# Mutating a helical minibinder against an Arthrobacter DUF4259 protein

The target is a DUF4259 domain-containing protein from Arthrobacter, and the sequence used may be just one of its domains. The binding site spans loops and helices, mixing hydrophobic side chains with many acidic ones. The binder is a 92-residue miniprotein that meets it with two helices.

Target sequence: MSIGRVADLEDAFPTLNITRAWGYLPFENDDAMDWLDTLDSGGAEAVREALSNAGAEYVAAPDGSIAIAAAEITSAAQGNPAVDLRDNAASWVAAHGAEIGPEDVELAVQAVTMVTGEDSELAELWDDAEEPEWRESLSDLSERLREALR

Starting binder: SEEEEEEIREALAELLAEVEELAENRILPLRERYRARAARVQELRARGPSPEDEEEIERLREEKRQIFARLHILYQQHRAIYDQIKALAERL

A model of the two together, with the target as the first chain:
């Protein structure tokens, strides 16, 4: 095994991969990635369900993370993908993106608003961690979604 | 050069040991504590919490906030070390 290749290092030292499971970007958490892995041929209904989970009066952090991931998929389906969109998310968009319509985009905007709002555990956690890039990344997502409505 | 490659490999070994120590002895155990508290909150909410349960939920959420902030710092350190590792590996 060659140490000079990053992929070889990750195979030899699996703890190098743990940063993929933590960060402020939409897919840098286990809840979003686990949800994305279970996204199936149910198509846009699975995305709509995930977005609707942010509609509760209190949004628990796992539900918030999943809703944000679903909002990123919604944005990508409308032609506005994040630059770091995961390959399996892009595959889903290629297969099912045409099923996403303006009502889904409106739902995604609402979901991002709720997750960044006052009754969101994820907002509490990231605000307390003093990581402003979390809100900045979601402001970018919200803008991309709103552009799709124009 | 062979001499330059040997220096890079020695630096990589030190960084790999450092990042593995950080991951195994600080990040992963703390992540387990976070997840245990998150699971307990979910359990209490699912059973229709009593006033005593509501007080425990608030304590657990406060603990989760403290652990989350600590984990964020540790993950930033891990990412910084891993970025150095990637940069050195590209030179081989």
């Amino acid at each position: 095994m060659s140490i000079g290749r990053v992929a070889d290092l990750e195979d030899a030292f699996p703890t190098l991969n743990i940063t993929r499971a933590w960060g402020y970007l939409p897919f840098e958490n286990d809840d979003a990635m686990d949800w994305l892995d279970t996204l199936d041929s149910g198509g846009a209904e699975a995305v709509r369900e995930a977005l609707s989970n942010a509609g509760a009066e209190y949004v628990a952090a796992p539900d918030g993370s999943i809703a944000i991931a679903a909002a990123e998929i919604t944005s990508a389906a409308q032609g506005n993908p994040a630059v770091d969109l995961r390959d399996n998310a892009a595959s889903w968009v290629a297969a099912h993106g045409a099923e996403i319509g303006p009502e889904d985009v409106e739902l995604a905007v609402q979901a991002v608003t709720m997750v960044t709002g006052e009754d969101s555990e994820l907002a509490e956690l990231w605000d307390d961690a003093e990581e402003p890039e979390w809100r900045e990344s979601l402001s970018d997502l919200s803008e991309r979604l709103r552009e799709a409505l124009r | 050069s062979e001499e330059e490659e040997e220096e890079i490999r020695e630096a990589l070994a030190e960084l790999l040991a450092e990042v593995e120590e950080l991951a195994e002895n600080r990040i992963l155990p703390l992540r387990e504590r976070y997840r245990a508290r998150a699971a307990r909150v979910q359990e209490l909410r699912a059973r229709g919490p009593s006033p005593e349960d509501e007080e425990e939920i608030e304590r657990l959420r406060e603990e989760k906030r403290q652990i989350f902030a600590r984990l964020h710092i540790l993950y930033q350190q891990h990412r910084a070390i891993y970025d150095q590792i990637k940069a050195l590996a590209e030179r081989l």

All structures and binding effects here are predictions from modelled interfaces, not measurements. Each mutant is compared with the parent, meaning the best design so far. Mutations are always in the binder.

## The binder's tail and second helix

From what the model says, mutating Val19 to Ala and Leu92 to Val likely has no real effect on binding. Either side chain at position 19 only grazes the target's Leu16, while the binder's last residue trades target Gly4 for Ile3. Small contact changes elsewhere run both ways, and the starting design remains the parent.

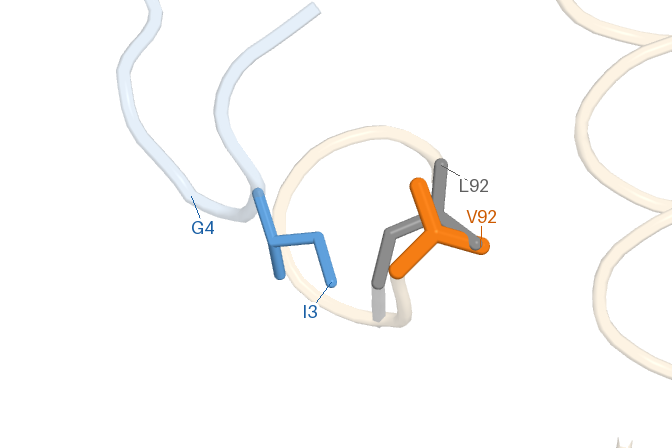
Leu92 to Val near target Ile3 and Gly4, with the old side chain in gray, the new one in orange and target residues in blue. The close-ups each come from a single predicted structure, whose polar contacts are dashed; the text follows the consensus of the predictions, so the two can differ.

Incorporating Leu28 to Asn, Gln42 to Ala and His72 to Arg is predicted to reduce affinity. Positions 28 and 42 have little or no target contact before or after. His72, on the second helix, lies against target Trp22, Trp126 and Ala129 and hydrogen bonds to Glu131. Arg forms a salt bridge with Glu131 and a hydrogen bond to the Trp22 backbone, but loses the packing with Trp22 and Ala129. That may cost something, though the mutations cannot be separated.

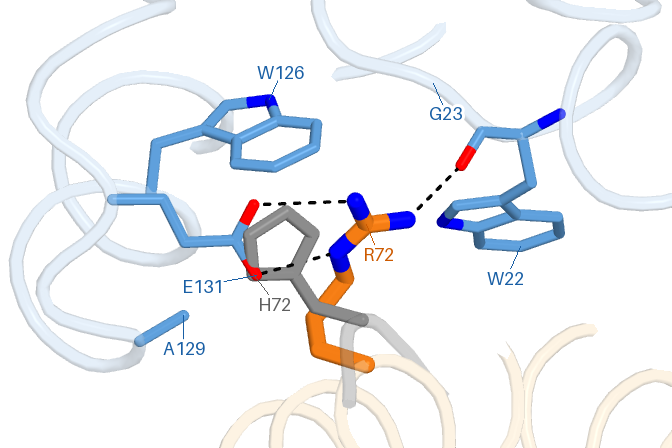
His72 to Arg among target Trp22, Trp126, Ala129 and Glu131.

The form carrying His72 to Arg, Lys86 to Val and Glu90 to Asp is expected to grip the target about as tightly as the parent. Arg72 again pairs with target Glu131, this time keeping Ala129. Val86 retains target Val6, and both it and Asp90 reach Met1, while the binder's Arg61 loses its polar links. Arg72 can thus be tolerated in some company, but the mutant is not kept.

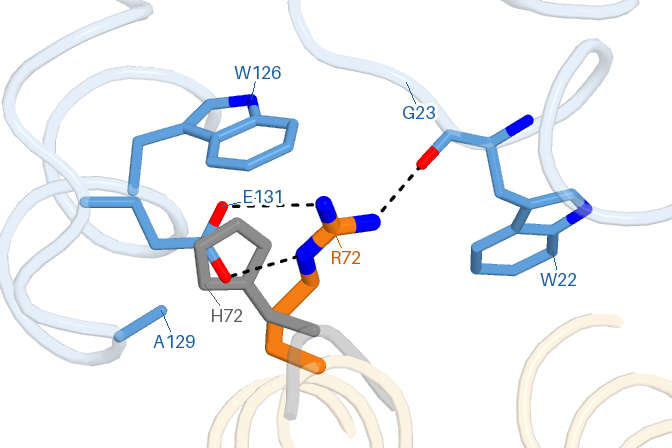
His72 to Arg beside target Trp22, Ala129 and Glu131.

As far as predicted binding goes, Arg61 to Leu with Tyr82 to Phe is neutral. Leu61 gives up the hydrogen bond to target Tyr58 and the salt bridge to Glu124. Phe82 cannot hydrogen bond to target Glu10, but still rests against it and Leu16 and adds Val6. Either those polar links matter little, or new contacts, including binder Gln76 with target Glu131, offset them. The parent stays.

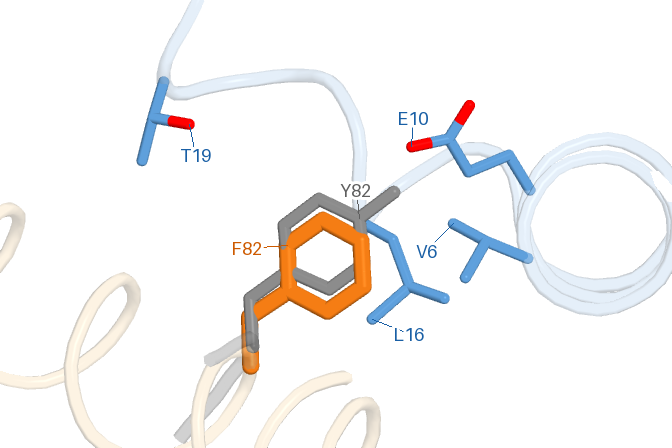
Tyr82 to Phe near target Val6, Glu10 and Leu16.

## Around the target's Trp22

For Arg31 to Ile with Ala69 to Leu, computed binding is higher. On the first helix, Arg31 only brushes target Ile18 and Ala21, whereas Ile31 settles against Ala21 and Trp22. On the second, Leu69 extends the contact with target Ala129 to Asp128, which also gains a salt bridge from binder Arg65. Both new side chains plausibly bury more nonpolar surface, though neither is tested alone. This mutant becomes the parent.

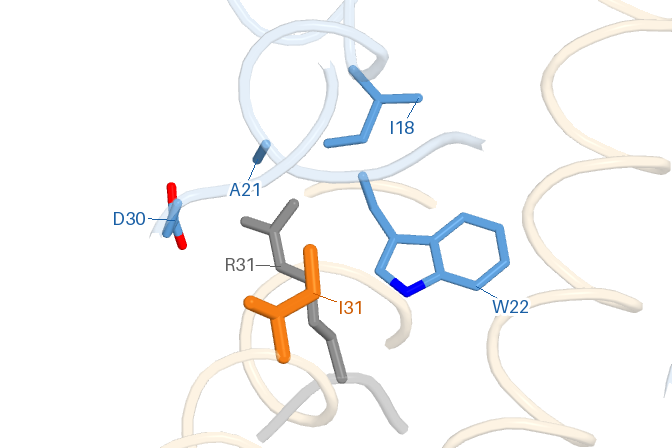
Arg31 to Ile near target Ile18, Ala21 and Trp22.

The model suggests that Phe68 to Val, Tyr75 to Lys and Lys86 to Gln together greatly diminish binding. No reliable bound structure emerges, so only the old contacts can guide us. Phe68 nestles among target Trp22, Leu125 and Trp126, Tyr75 covers Thr19 and Trp22, and Lys86 touches Val6. Removing both rings from around Trp22 is the likely problem.

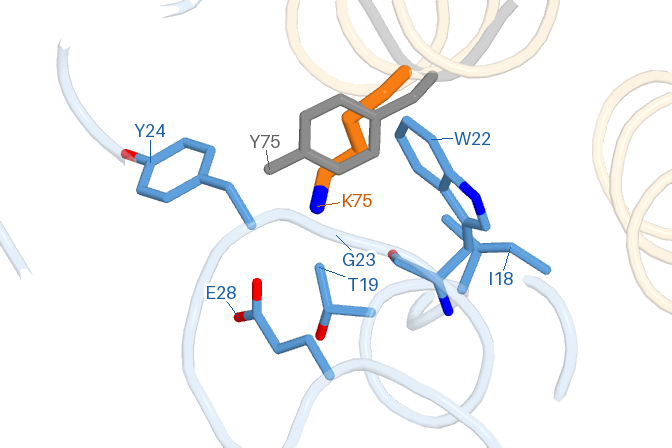
Tyr75 to Lys, overlaid on the parent's pose, with target Thr19, Trp22 and Glu28.

## The acidic patch and the first helix

Incorporating Glu24 to Asp, Leu28 to Phe and Arg35 to Glu should sharply reduce affinity, by the prediction. The shorter Asp24 nearly loses target Thr15, while Phe28 touches it as well as Ile18. The starkest change is at position 35, where Arg forms salt bridges with target Asp30, Asp31 and Asp34. Glu instead puts a negative charge beside Asp30, probably turning attraction into repulsion.

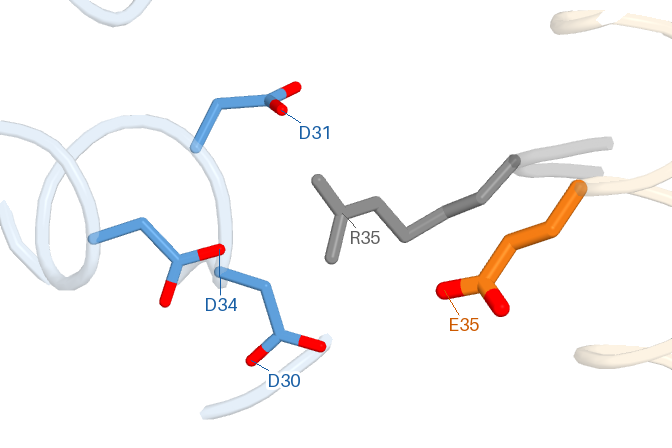
Arg35 to Glu facing target Asp30, Asp31 and Asp34.

The form with Val19 to Ala, Ala23 to Pro and Arg79 to Lys grips the target about as tightly in the model. Ala19 stays marginal, Pro23 keeps target Thr15 and adds Ile18, and Lys79 loses a faint contact with Thr19. Proline often disrupts helices, but no net penalty shows here. The parent is unchanged.

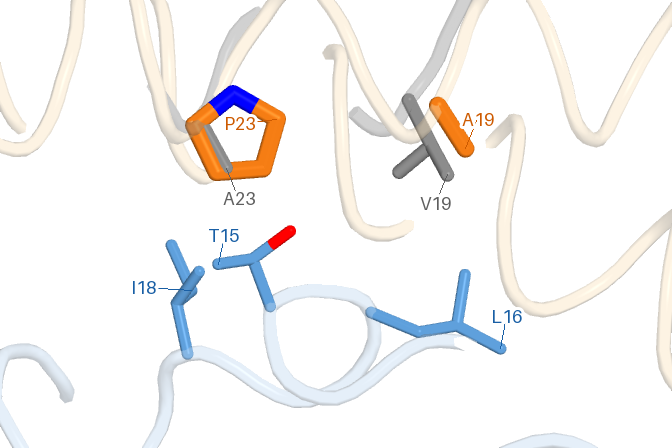
Ala23 to Pro and Val19 to Ala near target Thr15, Leu16 and Ile18.

## The aromatic center and its flanks

As far as modelled binding goes, Phe68 to Leu with Ala89 to Tyr is severely detrimental. The model cannot place this mutant on the target with confidence. Leu is hydrophobic but lacks the broad ring that Phe68 sets against target Trp22, Leu125 and Trp126. That reading fits the Val68 mutant too, although a bulky Tyr89, where Ala only skims target Leu9, could also interfere.

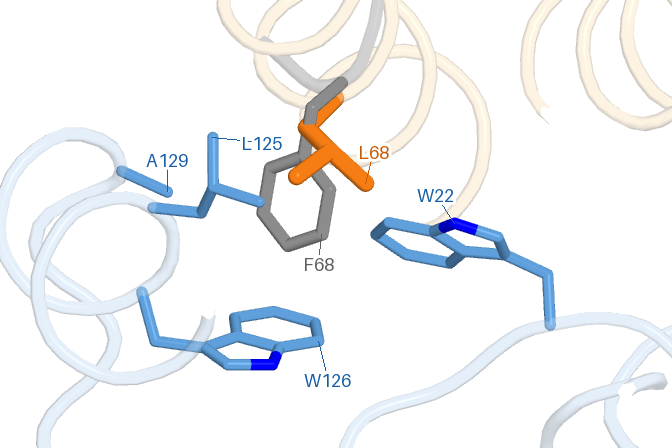
Phe68 to Leu, overlaid on the parent's pose, among target Trp22, Leu125 and Trp126.

For His72 to Glu with Lys86 to Trp, predicted binding is lower. Glu72 hydrogen bonds to target Trp22 and still touches Trp126 and Ala129, but it faces Glu131 with a like charge where His made a hydrogen bond. Trp86 simply keeps the contact with target Val6, so repulsion at position 72 is the more evident explanation.

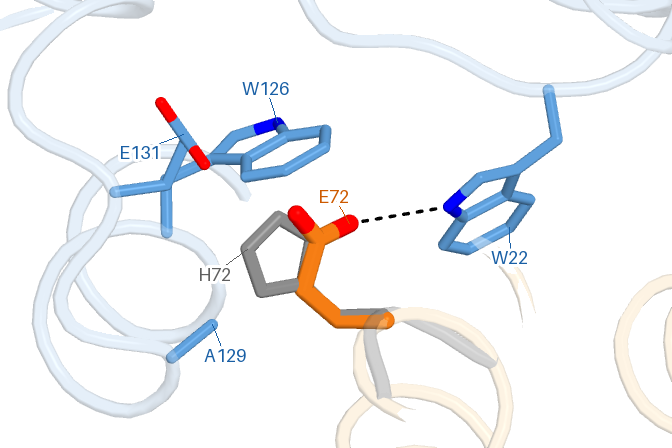
His72 to Glu beside target Trp22, Trp126 and Glu131.

From what the model says, Val19 to Pro with Tyr82 to Met likely diminishes binding. Both new residues touch target Phe13, and Met82 keeps Leu16 but leaves Glu10 entirely. Binder His78 also loses its hold on target Leu16 and the Thr15 backbone. Since the Phe82 mutant did without the Glu10 hydrogen bond, the missing ring or a proline-distorted first helix is a likelier cause.

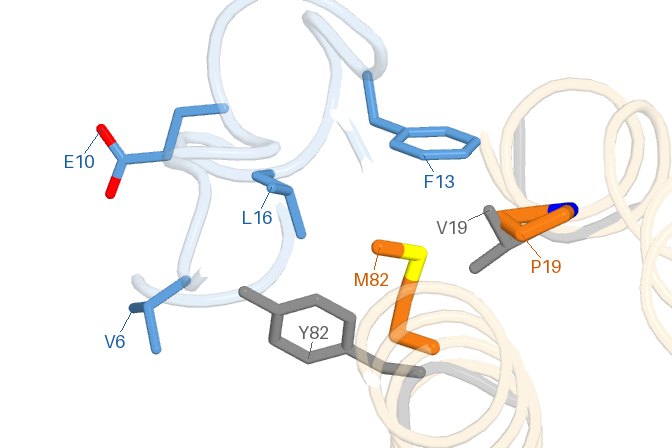
Tyr82 to Met and Val19 to Pro near target Glu10, Phe13 and Leu16.

Incorporating Arg35 to Leu and Lys86 to Leu is expected to cut affinity steeply. Leu86 touches target Val6 just as Lys does, but Leu35 makes no lasting contact, forfeiting the salt bridges to target Asp30, Asp31 and Asp34. Alongside the Glu35 mutant, this suggests that avoiding repulsion is not enough: the patch calls for a positive charge.

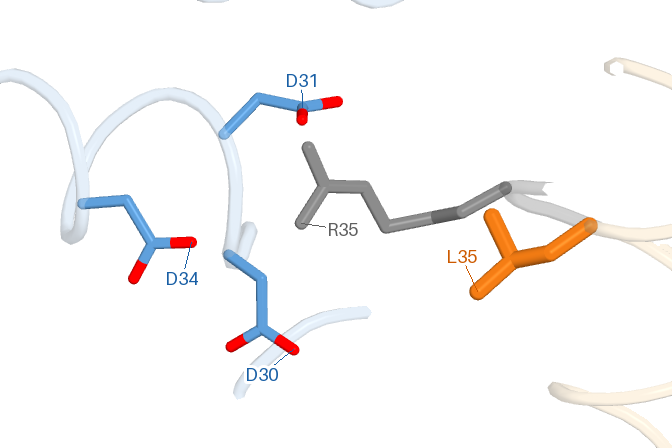
Arg35 to Leu facing target Asp30, Asp31 and Asp34.

The form with Ala38 to Trp and Tyr75 to Asn is predicted to grip the target less tightly. Trp38 reaches target Pro62, where Ala had no steady partner. Asn75 still touches target Trp22 but loses Thr19, and its small amide probably covers this loop less well than a ring does.

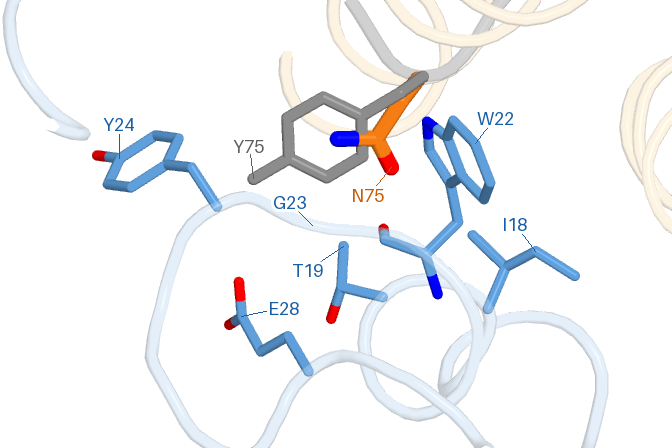
Tyr75 to Asn near target Thr19, Trp22 and Gly23.

As far as computed binding goes, combining Glu24 to Gln, Leu28 to Ile and His72 to Ala is highly detrimental. Positions 24 and 28 keep their respective partners, target Thr15 and Ile18. Ala72, however, hardly reaches target Ala129 and abandons Trp22, Trp126 and Glu131. Emptying this spot probably accounts for the drop.

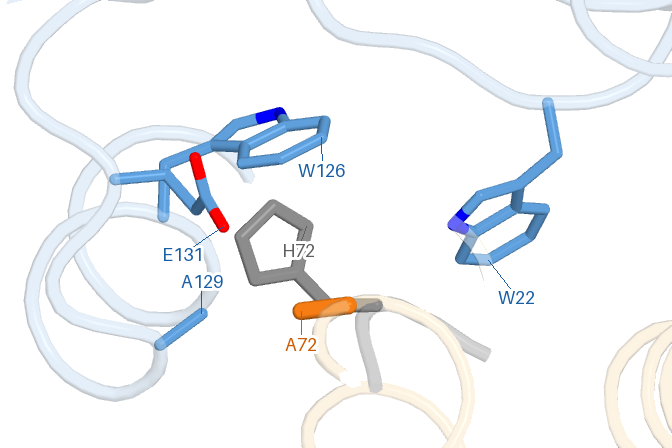
His72 to Ala among target Trp22, Trp126, Ala129 and Glu131.

## Both helices at Trp22

For Tyr34 to Trp, Arg35 to Lys and Leu71 to Gly, modelled binding is higher. Tyr34 only skims target Ala61 and Leu125, whereas Trp34 presses against both, adds Trp22 and hydrogen bonds to Asp31. Lys35 keeps the salt bridges to target Asp30 and Asp34, though not Asp31. Gly71 largely gives up target Trp22, but binder Leu30 now meets it. The larger ring, perhaps using room freed by Gly71, is a plausible source of the gain, though no mutant isolates it. This one becomes the parent.

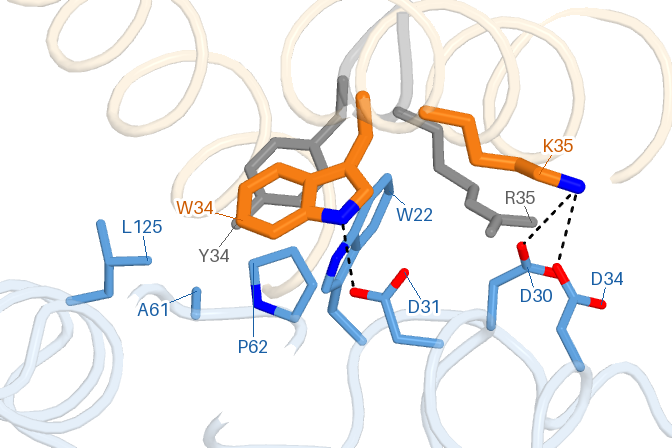
Tyr34 to Trp and Arg35 to Lys with target Trp22, Asp30, Asp31, Asp34, Ala61 and Leu125.

The model indicates that His72 to Arg with Tyr75 to Lys likely diminishes binding. Arg72 preserves the contacts with target Trp22 and Trp126 and forms a salt bridge with Glu131. In this parent, Tyr75 lies across target Thr19, Ala21, Trp22 and Gly23 and hydrogen bonds to Glu28, while Lys75 offers only a hydrogen bond to the Thr19 backbone. Binder Trp34 also loses its bond to target Asp31. With Arg72 tolerated once before, the lost ring is the stronger suspect.

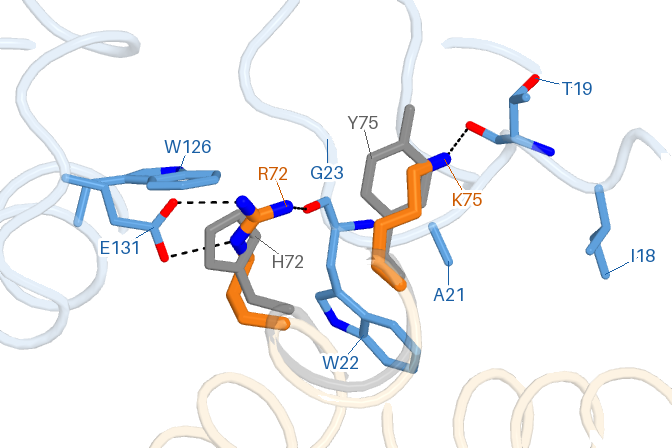
Tyr75 to Lys and His72 to Arg near target Thr19, Trp22, Trp126 and Glu131.

## What the target wants

The best design carries Arg31 to Ile, Tyr34 to Trp, Arg35 to Lys, Ala69 to Leu and Leu71 to Gly. It is predicted to bind far better than the starting design, with a confidently modelled interface.

Final binder: SEEEEEEIREALAELLAEVEELAENRILPLIERWKARAARVQELRARGPSPEDEEEIERLREEKRQIFLRGHILYQQHRAIYDQIKALAERL

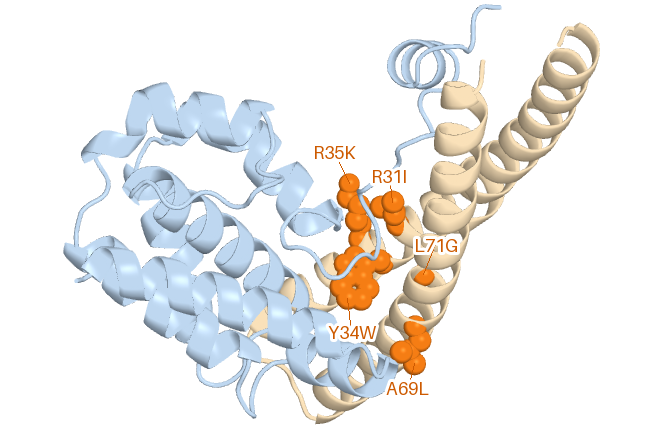
The final complex, with the target in pale blue, the binder in pale orange and side chains that differ from the start as orange spheres.

The predictions favor a binder that surrounds target Trp22 with hydrophobic and aromatic side chains: Ile31 and Trp34 from the first helix, Phe68 and Tyr75 from the second. Beside these, they favor Leu69 against target Asp128 and Ala129, and a residue at position 72 that both contacts Trp126 and donates a hydrogen bond to Glu131. His does this, and Arg shows no advantage. Position 35 appears to need a positive charge, Arg or Lys, for the target's aspartate patch, while position 82 seems to suit a ring, Tyr or Phe, near target Leu16.

The predictions argue against acids at binder positions 35 and 72, an uncharged residue at 35, a tiny one at 72, and giving up the rings at 68 and 75. Some changes at 19, 23, 61, 79 and the binder's tail pass without net effect. Because every mutant combines mutations, each preference remains an inference.